# An antibody against a winged helix-turn-helix domain

The binder covered a surface built from loops and the edges of neighbouring helices and strands. One side offered exposed backbone and charged side chains, and the other a largely greasy patch around a phenylalanine. The target was a winged helix-turn-helix domain-containing protein from Bacillota, possibly just one domain of it, and the binder was an antibody Fv.

Target sequence: MEGKEVNLTVTEYKLLEILAKNKGKVITKDRLLDKVWDSNGNFVDENTLSVNIRRLRKKIEKDSKKPEYIITVFGIGYTFGE

Starting heavy and light chains: VH: QVQLQESGPGLVKPSETLSLTCTVSGGSILAKNNDWGWIRQPPGKGLEWIGSIFHDGSTYYNPSLKSRVTISVDTSKNQFSLKMNSMTAADTAVYYCARGDYIYDESGLWVETNLFVYWGQGTLVTVSS VL: QSALTQPPSVSGAPGQRVAISCTGSSANVGLRHSVHWYQQLPRTAPKLLIYGNTNRPSGVPDRFSGSQSGTSASLVITGLQPEDEADYFCQSLRIREQSIVFGTGTKVTVL

Structure prediction before any mutation:
């Protein structure tokens, strides 16, 4: 990050941790939903994932509309760039 | 076993619209974790991706063709279709439909995607007056 | 950003090793995106040969192997057989353009 303090929610931190774990590999939306929200018993859908991805991008990307780290793989899910 | 078969006219006049249909058997067009693509190959040349449609209805197209291409699904017939407007001689090619699969790693978490496992036999479309 | 670049042709005698390069930019080859390979025998549809840079689908002989380094990927055929005479295409993503890109294609000739 550009030297600014970044405060991530627990959910945002889990997303970043999973995505960064295996750079360049793709995780589907369903798998990411299961991994991040699977233990709480709450119903969660793809819209919740999209909102949290958008929030994470706003916190860690230089330009959230041209992401360098949290990258959408069209129709499938996400991958982590460098 | 999944099988794909292209159908449509083999001859199209310049400036007209190409309509092709891919009939899917041995699997559902609505199956999760699949995408459905159209790829073409001019005679003696390489492969060019035209576009794909995903199970959620989202479509993605080759930017060079996007303005004249539409891909759609008919779930009642288990088919997906290609319409390409304003055909020219440069569009003469073999047209393939194909199914893309998700291939998960041993952990079940990471996936290889945007690849085509099942292909139709292809259909030659000639654009000539 | 052009298609992925491959040599137009390579050749080898039976039993020899041939290699096919696939070169692009970091946006579609390298650390971010997998490269897949297809074999197209004469007058047939393409067939998936290698996926995710290195993985062979069931039924693909182990004399076919793939690798990736930097913005380049490679398909290697060892123990070249007459039936390997075909066209070979690499494929990856232009993820920022949300598009699938094929390589220019390589004809393998068995001498």
């Amino acid at each position: 990050m550009e030297g600014k303090e970044v405060n991530l929610t627990v959910t945002e931190y889990k997303l970043l941790e999973i995505l960064a774990k295996n750079k360049g590999k793709v995780i589907t939306k369903d798998r990411l939903l299961d991994k991040v929200w699977d233990s709480n018993g709450n119903f969660v859908d793809e819209n919740t994932l999209s909102v949290n991805i958008r929030r994470l991008r706003k916190k860690i990307e230089k330009d959230s509309k041209k992401p360098e780290y949290i990258i959408t793989v069209f129709g499938i899910g996400y991958t982590f760039g460098e | 076993q999944v099988q794909l078969q292209e159908s449509g006219p083999g001859l199209v006049k310049p400036s007209e619209t190409l309509s092709l249909t891919c009939t899917v058997s041995g699997g559902s067009i609505l199956a999760k974790n699949n995408d459905w693509g159209w790829i073409r190959q001019p005679p003696g040349k390489g492969l060019e991706w035209i576009g794909s449609i995903f199970h959620d209805g989202s479509t993605y197209y080759n930017p060079s063709l996007k303005s004249r291409v539409t891909i759609s699904v008919d779930t009642s017939k288990n088919q997906f279709s290609l319409k390409m407007n304003s055909m020219t001689a440069a569009d003469t090619a073999v047209y393939y439909c194909a199914r893309g699969d998700y291939i998960y790693d041993e952990s079940g978490l990471w996936v290889e995607t945007n690849l085509f496992v099942y292909w139709g036999q292809g259909t030659l479309v000639t654009v000539s007056s | 950003q052009s298609a992925l670049t491959q040599p137009p042709s390579v050749s080898g005698a039976p039993g020899q090793r041939v290699a096919i390069s696939c070169t692009g930019s970091s946006a579609n080859v390298g650390l971010r995106h997998s490269v897949h390979w297809y074999q197209q025998l004469p007058r047939t549809a393409p067939k998936l040969l290698i996926y995710g840079n290195t993985n062979r689908p069931s039924g693909v002989p182990d004399r076919f192997s793939g690798s990736q380094s930097g913005t380049s990927a490679s398909l290697v055929i060892t123990g070249l057989q007459p039936e390997d005479e075909a066209d070979y295409f690499c494929q990856s993503l232009r993820i920022r353009e949300q598009s699938i890109v094929f390589g220019t294609g390589t004809k393998v000739t068995v001498l």

Residues are numbered sequentially along each chain, not by an antibody scheme. Every structure and outcome here was computed, and none has been checked by experiment.

At the outset, the heavy chain's third binding loop, CDR-H3, lay along target residues Lys25 to Thr28, while CDR-H2 and the light chain's CDR-L3 flanked target Phe74. Each variant was made from, and compared with, the best design so far, called the template.

## Around the target's Thr28 and Arg31

Heavy-chain p.Tyr104His ranked worse than the starting design. The tyrosine had rested against target Thr28 and Arg31, whereas histidine only grazed Arg31. Its smaller, more polar ring probably covered this spot less well.

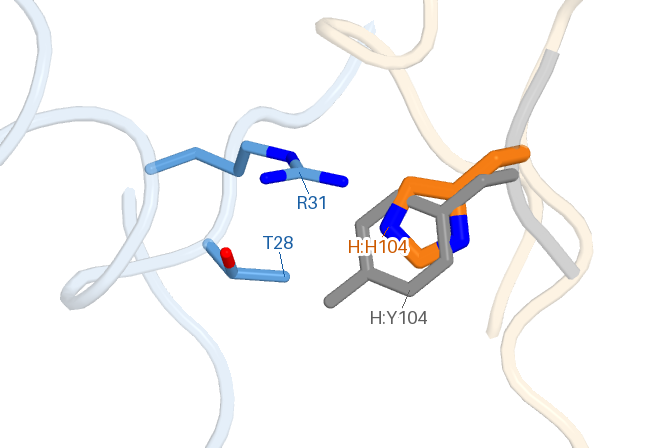
Heavy-chain p.Tyr104His beside target Thr28 and Arg31, with the old side chain in gray, the new one in orange and target residues in blue. Here and below, any dashes link polar atoms that lie close in one sampled model; the text follows the consensus of the predictions, so the two can differ.

Heavy-chain p.Asn33Tyr/p.Thr113Pro with light-chain p.Ile95Leu outperformed the template in silico, and all three were carried forward. Heavy-chain Asn33 had made no lasting contact, but tyrosine reached target Thr28 and Asp30 and hydrogen-bonded to both the backbone and side chain of Asp30. Heavy-chain residue 113 traded target Ile76 for Val26, while light-chain Leu95 kept the isoleucine's partners, target Ile71 and Val73. The tyrosine was the likeliest contributor, though it was not tested alone here.

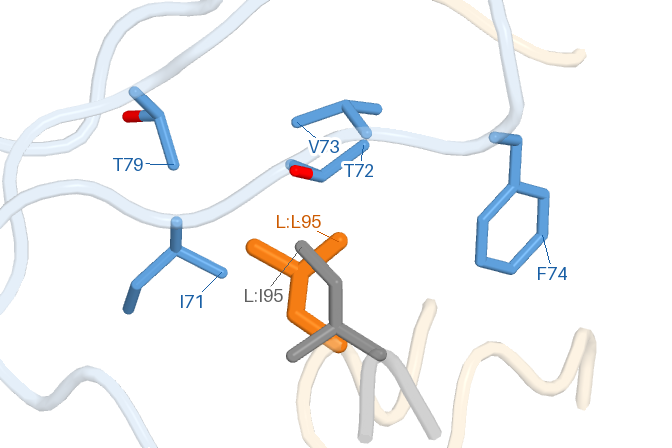
Light-chain p.Ile95Leu with target Ile71, Val73 and their neighbours.

## The Phe74 to Ile76 loop

Heavy-chain p.Tyr60Gly left the ranking about where it was, and the tyrosine stayed. Its ring had leaned on target Phe74, which glycine hardly reached. Meanwhile, light-chain Leu95 picked up target Thr79 and light-chain Gln98 bonded to the backbone of target Thr72, perhaps making up the difference.

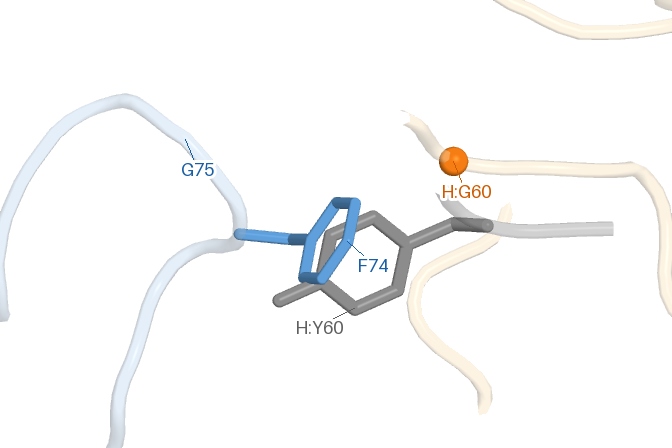
Heavy-chain p.Tyr60Gly next to target Phe74 and Gly75.

With heavy-chain p.Tyr102Leu, the modelled interaction got stronger, and this variant became the template. Tyrosine had touched target Thr28 and Ile76; leucine kept only Ile76, a natural partner for an aliphatic side chain. Elsewhere in the heavy chain, Lys32 gained a salt bridge to target Glu46, Tyr33 reached Ile76 and Ser58 met Phe74, although some contacts went, including Asp56's salt bridge to target Lys29. The smaller residue may have let the surrounding loops settle more comfortably.

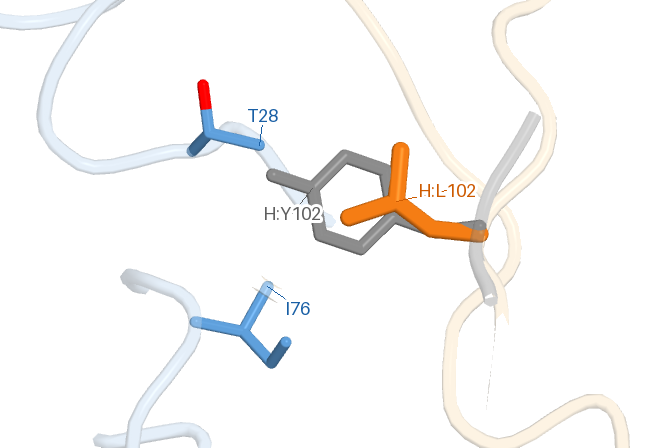
Heavy-chain p.Tyr102Leu with target Thr28 and Ile76.

Light-chain p.Leu93Glu made no appreciable difference in silico and was not kept. Leucine had only brushed target Val73, and glutamate found no steady partner. Light-chain Gln98 lost its hydrogen bonds to the backbone of target Thr72 and Phe74 at no evident cost.

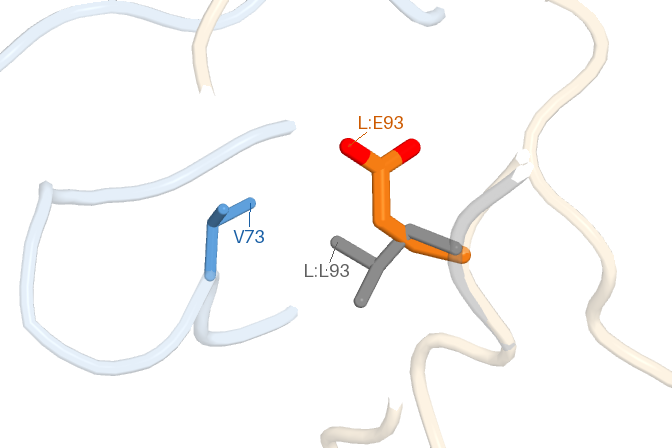
Light-chain p.Leu93Glu near target Val73.

## The stretch from Gly24 to Arg31

Heavy-chain p.Tyr33Asn/p.Tyr104Phe/p.Val111Tyr ranked far worse. Restoring asparagine at 33 erased that position's contacts with target Thr28, Lys29, Asp30 and Ile76. Heavy-chain Phe104 held target Arg31 but let go of Thr28. Heavy-chain Tyr111 preserved the backbone hydrogen bond to target Val26 and added contacts with Ile27 and Ile76. Losing Tyr33 was a plausible cause, but the bulkier residue at 111 could also have disturbed the fit.

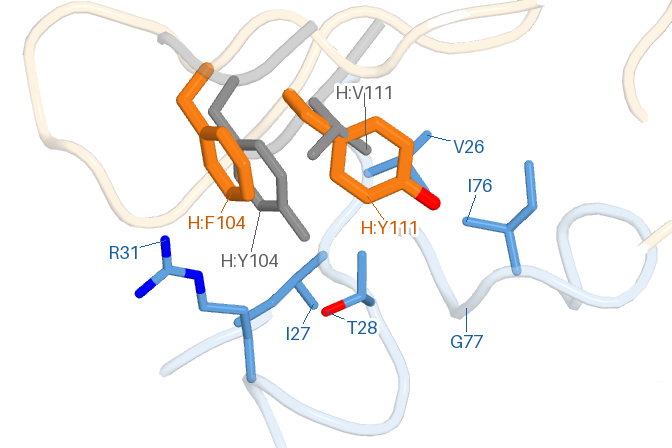
Heavy-chain p.Tyr104Phe and p.Val111Tyr with target Val26, Ile27, Thr28, Arg31 and Ile76.

The modelled interaction got weaker with heavy-chain p.Tyr60Asp and light-chain p.Leu31Ala/p.Arg32Ile. Heavy-chain Asp60 still touched target Phe74. Light-chain residue 31 had no stable contact in either form, and residue 32 lost only a glancing one with target Gly24. Since glycine had been tolerated at 60, placing a charge against a hydrophobic ring was a more likely problem than removing the tyrosine, though the light-chain replacements could not be excluded.

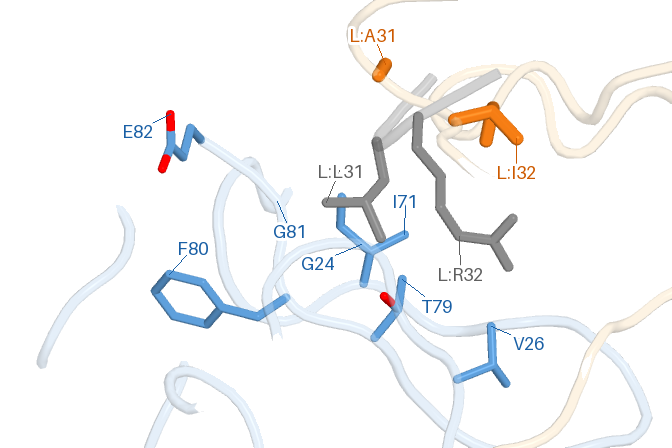
Light-chain p.Leu31Ala/p.Arg32Ile with target residues including Gly24, Val26 and Ile71.

## CDR-H2 against Phe74

Heavy-chain p.Phe54Lys underperformed in silico. Phenylalanine had spanned target Phe74, Gly75 and Ile76, while lysine reached only the first two. Heavy-chain Ser58 also came off Phe74, and light-chain Gln98 lost its bonds to the target backbone. A flexible, charged side chain seemed a poor substitute for a flat ring on this nonpolar loop.

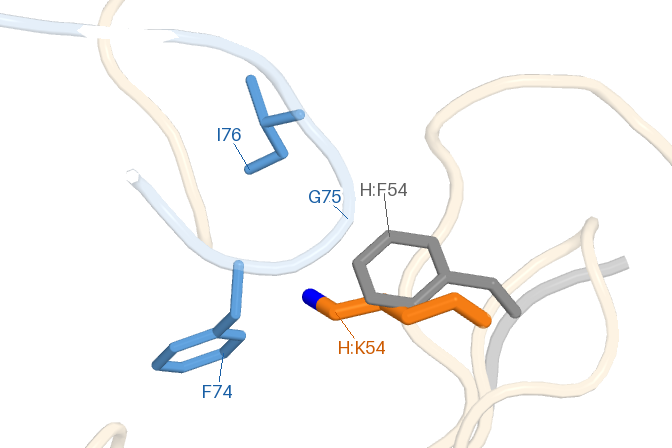
Heavy-chain p.Phe54Lys against target Phe74, Gly75 and Ile76.

Heavy-chain p.Ser58Ile combined with light-chain p.Leu31Val/p.Arg96Lys ranked below the template. Heavy-chain Ser58 had touched target Phe74, but isoleucine, though greasier, did not. Light-chain Lys96 gave up the arginine's faint contacts with target Pro67 and Glu68, and light-chain residue 31 remained unengaged. Light-chain Gln98 again lost its backbone partners, but that had been harmless once before, so the contacts did not identify a cause.

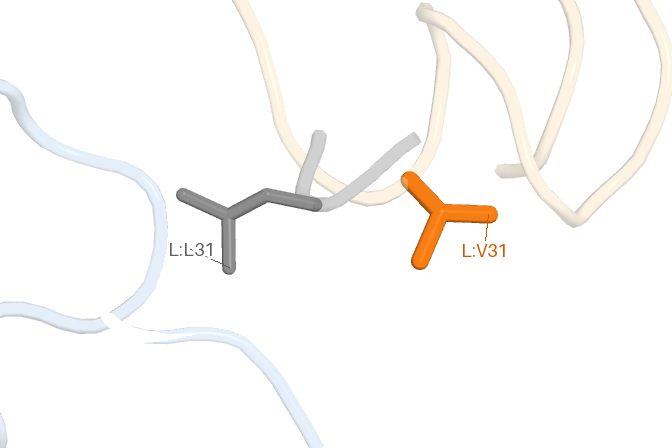
Light-chain p.Leu31Val, with the old binder laid onto the new pose and no target residue close enough to draw.

## The tip of CDR-H3 and the interface rim

Heavy-chain p.Leu109Pro with light-chain p.Ile95 restored, that is p.Leu95Ile, underperformed by a wide margin in silico. Heavy-chain Leu109 had lain against target Ile27 and Lys35. Proline instead met Ile18 and Asn22 and made a backbone hydrogen bond with Arg31, while the adjacent heavy-chain Trp110 lost target Ile18 and Val26. Light-chain Ile95 kept target Ile71 and Thr79 and added Val73. This suggested that proline, with its constrained backbone, had reshaped the loop tip unfavourably.

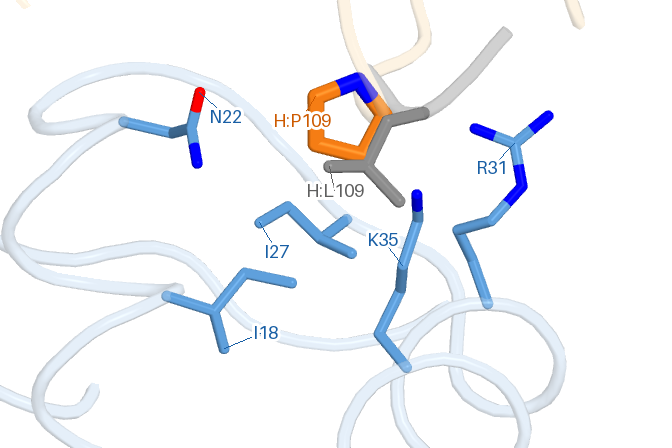
Heavy-chain p.Leu109Pro among target Ile18, Asn22, Ile27, Arg31 and Lys35.

On its own, light-chain p.Leu31Val ranked level with the template and was not adopted. Leucine had no steady contact, and valine merely skimmed target Lys23 and Gly24. The earlier decline involving this replacement therefore probably came from heavy-chain Ile58, light-chain Lys96 or the combination.

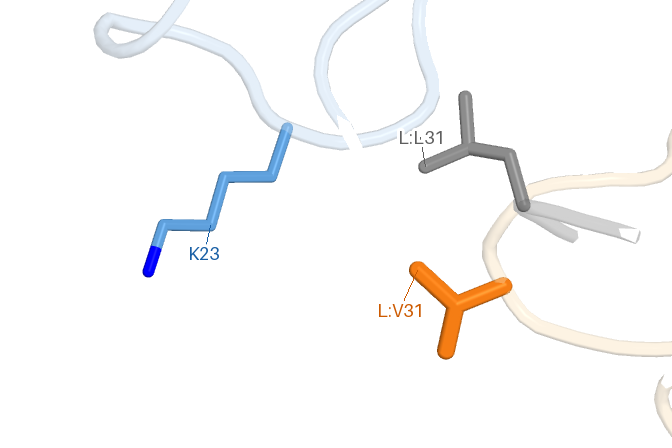
Light-chain p.Leu31Val near target Lys23, with the old binder laid onto the new pose.

## The acidic pair, Asp30 and Glu46

Heavy-chain p.Lys32Phe/p.Tyr60Glu made the modelled interaction much weaker. Heavy-chain Lys32 had formed salt bridges with target Asp30 and Glu46, and phenylalanine made no lasting contact in its place. Heavy-chain Glu60 stayed against target Phe74, putting an acid there as aspartate had. Both the lost charge pairing and the new charge could have contributed.

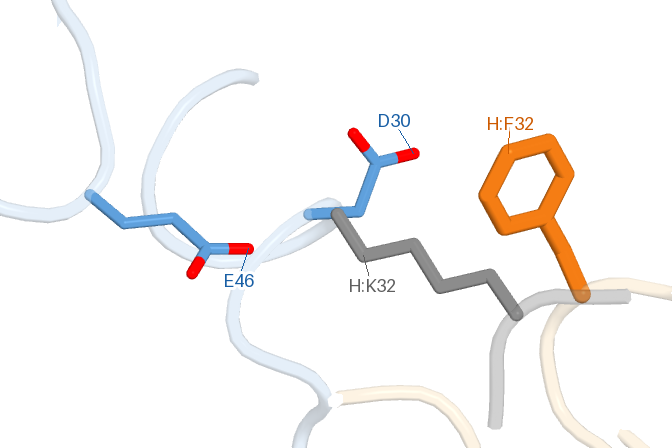
Heavy-chain p.Lys32Phe facing target Asp30 and Glu46.

## CDR-H3 along Asn22 to Lys35

Heavy-chain p.Tyr104Phe/p.Leu109Gly fell far below the template in the ranking. Heavy-chain Gly109 replaced the leucine's firm contacts at target Ile27 and Lys35 with fleeting ones along Val26 to Thr28 and Arg31. Heavy-chain Phe104 lost Arg31 and scarcely met Thr28, and heavy-chain Gly108 lost its backbone hydrogen bond to Arg31. Glycine may have removed an anchor and loosened the whole tip.

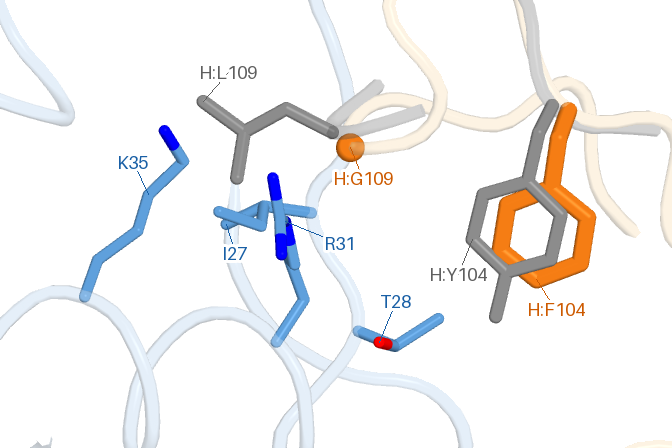
Heavy-chain p.Tyr104Phe/p.Leu109Gly with target Ile27, Thr28, Arg31 and Lys35.

Heavy-chain p.Trp110Tyr with light-chain p.Leu31Pro performed much like the template in silico, and neither was retained. Tryptophan had covered target Ile18, Asn22, Lys25, Val26 and Ile27. Tyrosine gave up Ile18 and Val26 but hydrogen-bonded to Asn22. Light-chain residue 31 stayed out of contact, while light-chain Arg32 gained a salt bridge to target Glu82. New polar contacts may have offset the smaller ring.

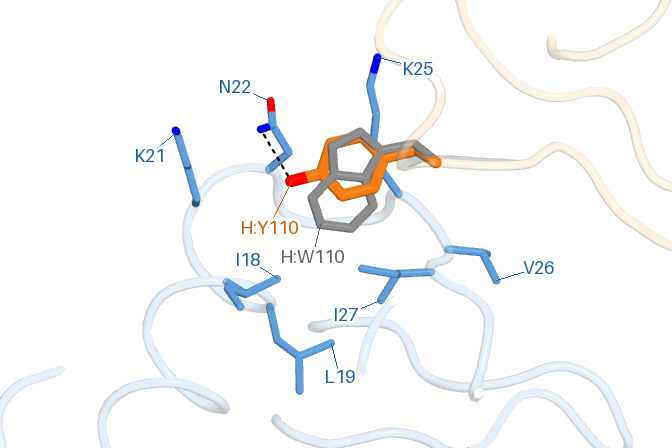
Heavy-chain p.Trp110Tyr with target Ile18, Asn22, Lys25, Val26 and Ile27.

Heavy-chain p.Tyr104Phe/p.Glu112Thr ranked better and became the template. This time Phe104 held both target Thr28 and Arg31, as tyrosine had. Heavy-chain Glu112 had been marginally in touch with target Lys25, and threonine made no steady contact. Within the heavy chain, Tyr33 gained a hydrogen bond to target Arg31 and Asp56 regained target Lys29, while Lys32 lost Glu46 and Tyr33 lost Ile76 and the Asp30 backbone. The gain could not be assigned to either replacement, but it suggested that the earlier declines with Phe104 owed more to its companions.

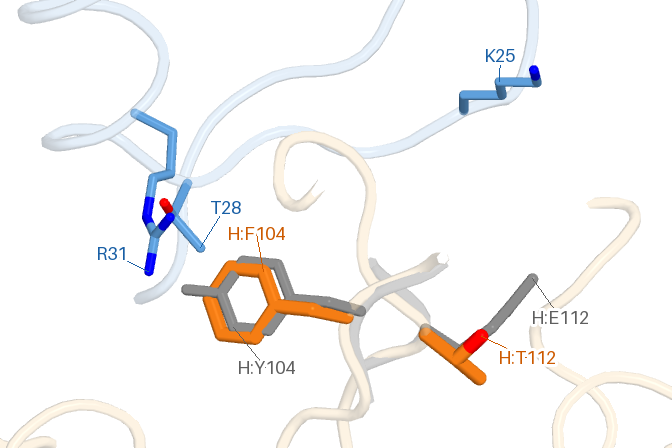
Heavy-chain p.Tyr104Phe/p.Glu112Thr with target Lys25, Thr28 and Arg31.

## Contacts at Asp30, Arg31 and Phe74

The modelled interaction weakened with heavy-chain p.Tyr33Lys. Tyrosine had lain against target Thr28 and Asp30 and hydrogen-bonded to Asp30 and Arg31. Lysine kept none of this, even with an acidic residue nearby. This single replacement supported the idea that the ring and hydroxyl mattered here, and that opposite charge alone could not stand in for them.

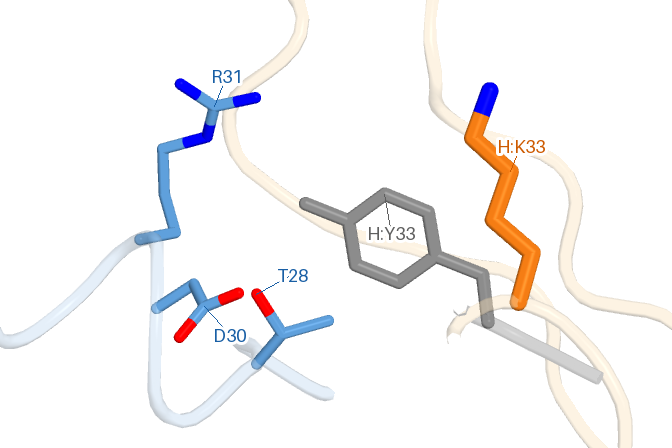
Heavy-chain p.Tyr33Lys beside target Thr28, Asp30 and Arg31.

Heavy-chain p.Gly108Ala with light-chain p.Gln98Glu ranked much worse. Both positions kept their contacts: the backbone hydrogen bond from heavy-chain 108 to target Arg31, and light-chain 98 against target Phe74. However, heavy-chain Trp110 pulled away from target Ile18, Asn22 and Val26. Alanine may have strained a turn that needed glycine, or glutamate may have been unwelcome beside Phe74; the variant did not separate the two.

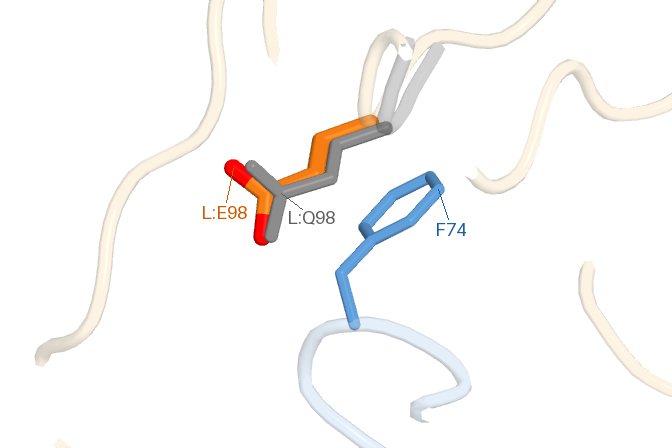
Light-chain p.Gln98Glu against target Phe74.

## The assembled interface

The best design carried heavy-chain p.Asn33Tyr/p.Tyr102Leu/p.Tyr104Phe/p.Glu112Thr/p.Thr113Pro and light-chain p.Ile95Leu. It ranked far better than the starting antibody, and its interface was predicted with confidence.

Its sequences: VH: QVQLQESGPGLVKPSETLSLTCTVSGGSILAKYNDWGWIRQPPGKGLEWIGSIFHDGSTYYNPSLKSRVTISVDTSKNQFSLKMNSMTAADTAVYYCARGDLIFDESGLWVTPNLFVYWGQGTLVTVSS VL: QSALTQPPSVSGAPGQRVAISCTGSSANVGLRHSVHWYQQLPRTAPKLLIYGNTNRPSGVPDRFSGSQSGTSASLVITGLQPEDEADYFCQSLRLREQSIVFGTGTKVTVL

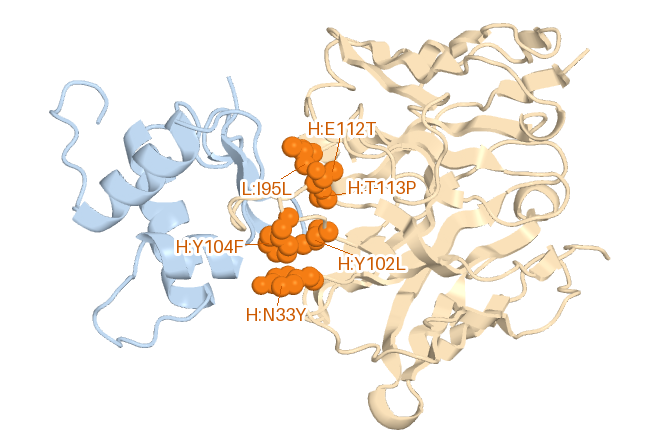
The whole final complex, with the target in pale blue, the binder in pale orange and side chains that differ from the start as orange spheres.

## What this target wants

Around target Thr28, Asp30 and Arg31, the predictions favoured a tyrosine at heavy-chain 33 that could both pack and hydrogen-bond, and a six-membered aromatic ring rather than histidine at heavy-chain 104. Heavy-chain Lys32 and Asp56 supplied complementary charges for target Asp30 and Lys29, although Asp56 also sat near the like-charged Glu46.

Along target Asn22 to Lys35, the favoured CDR-H3 tip had glycine at heavy-chain 108, leucine at 109, a large aromatic at 110 and valine at 111, whose backbone paired with target Val26. Every variant that altered 108, 109 or 111 ranked far worse, though always alongside other replacements.

On the patch from target Ile71 to Ile76, the models preferred nonpolar partners: heavy-chain Phe54 and Leu102, with light-chain Leu95 alongside. Light-chain 31 and 93 tolerated change, and heavy-chain 60 could do without its ring. What the predictions argued against was charge pressed onto target Phe74, clearly for lysine at heavy-chain 54 and more tentatively for acids at heavy-chain 60 and light-chain 98.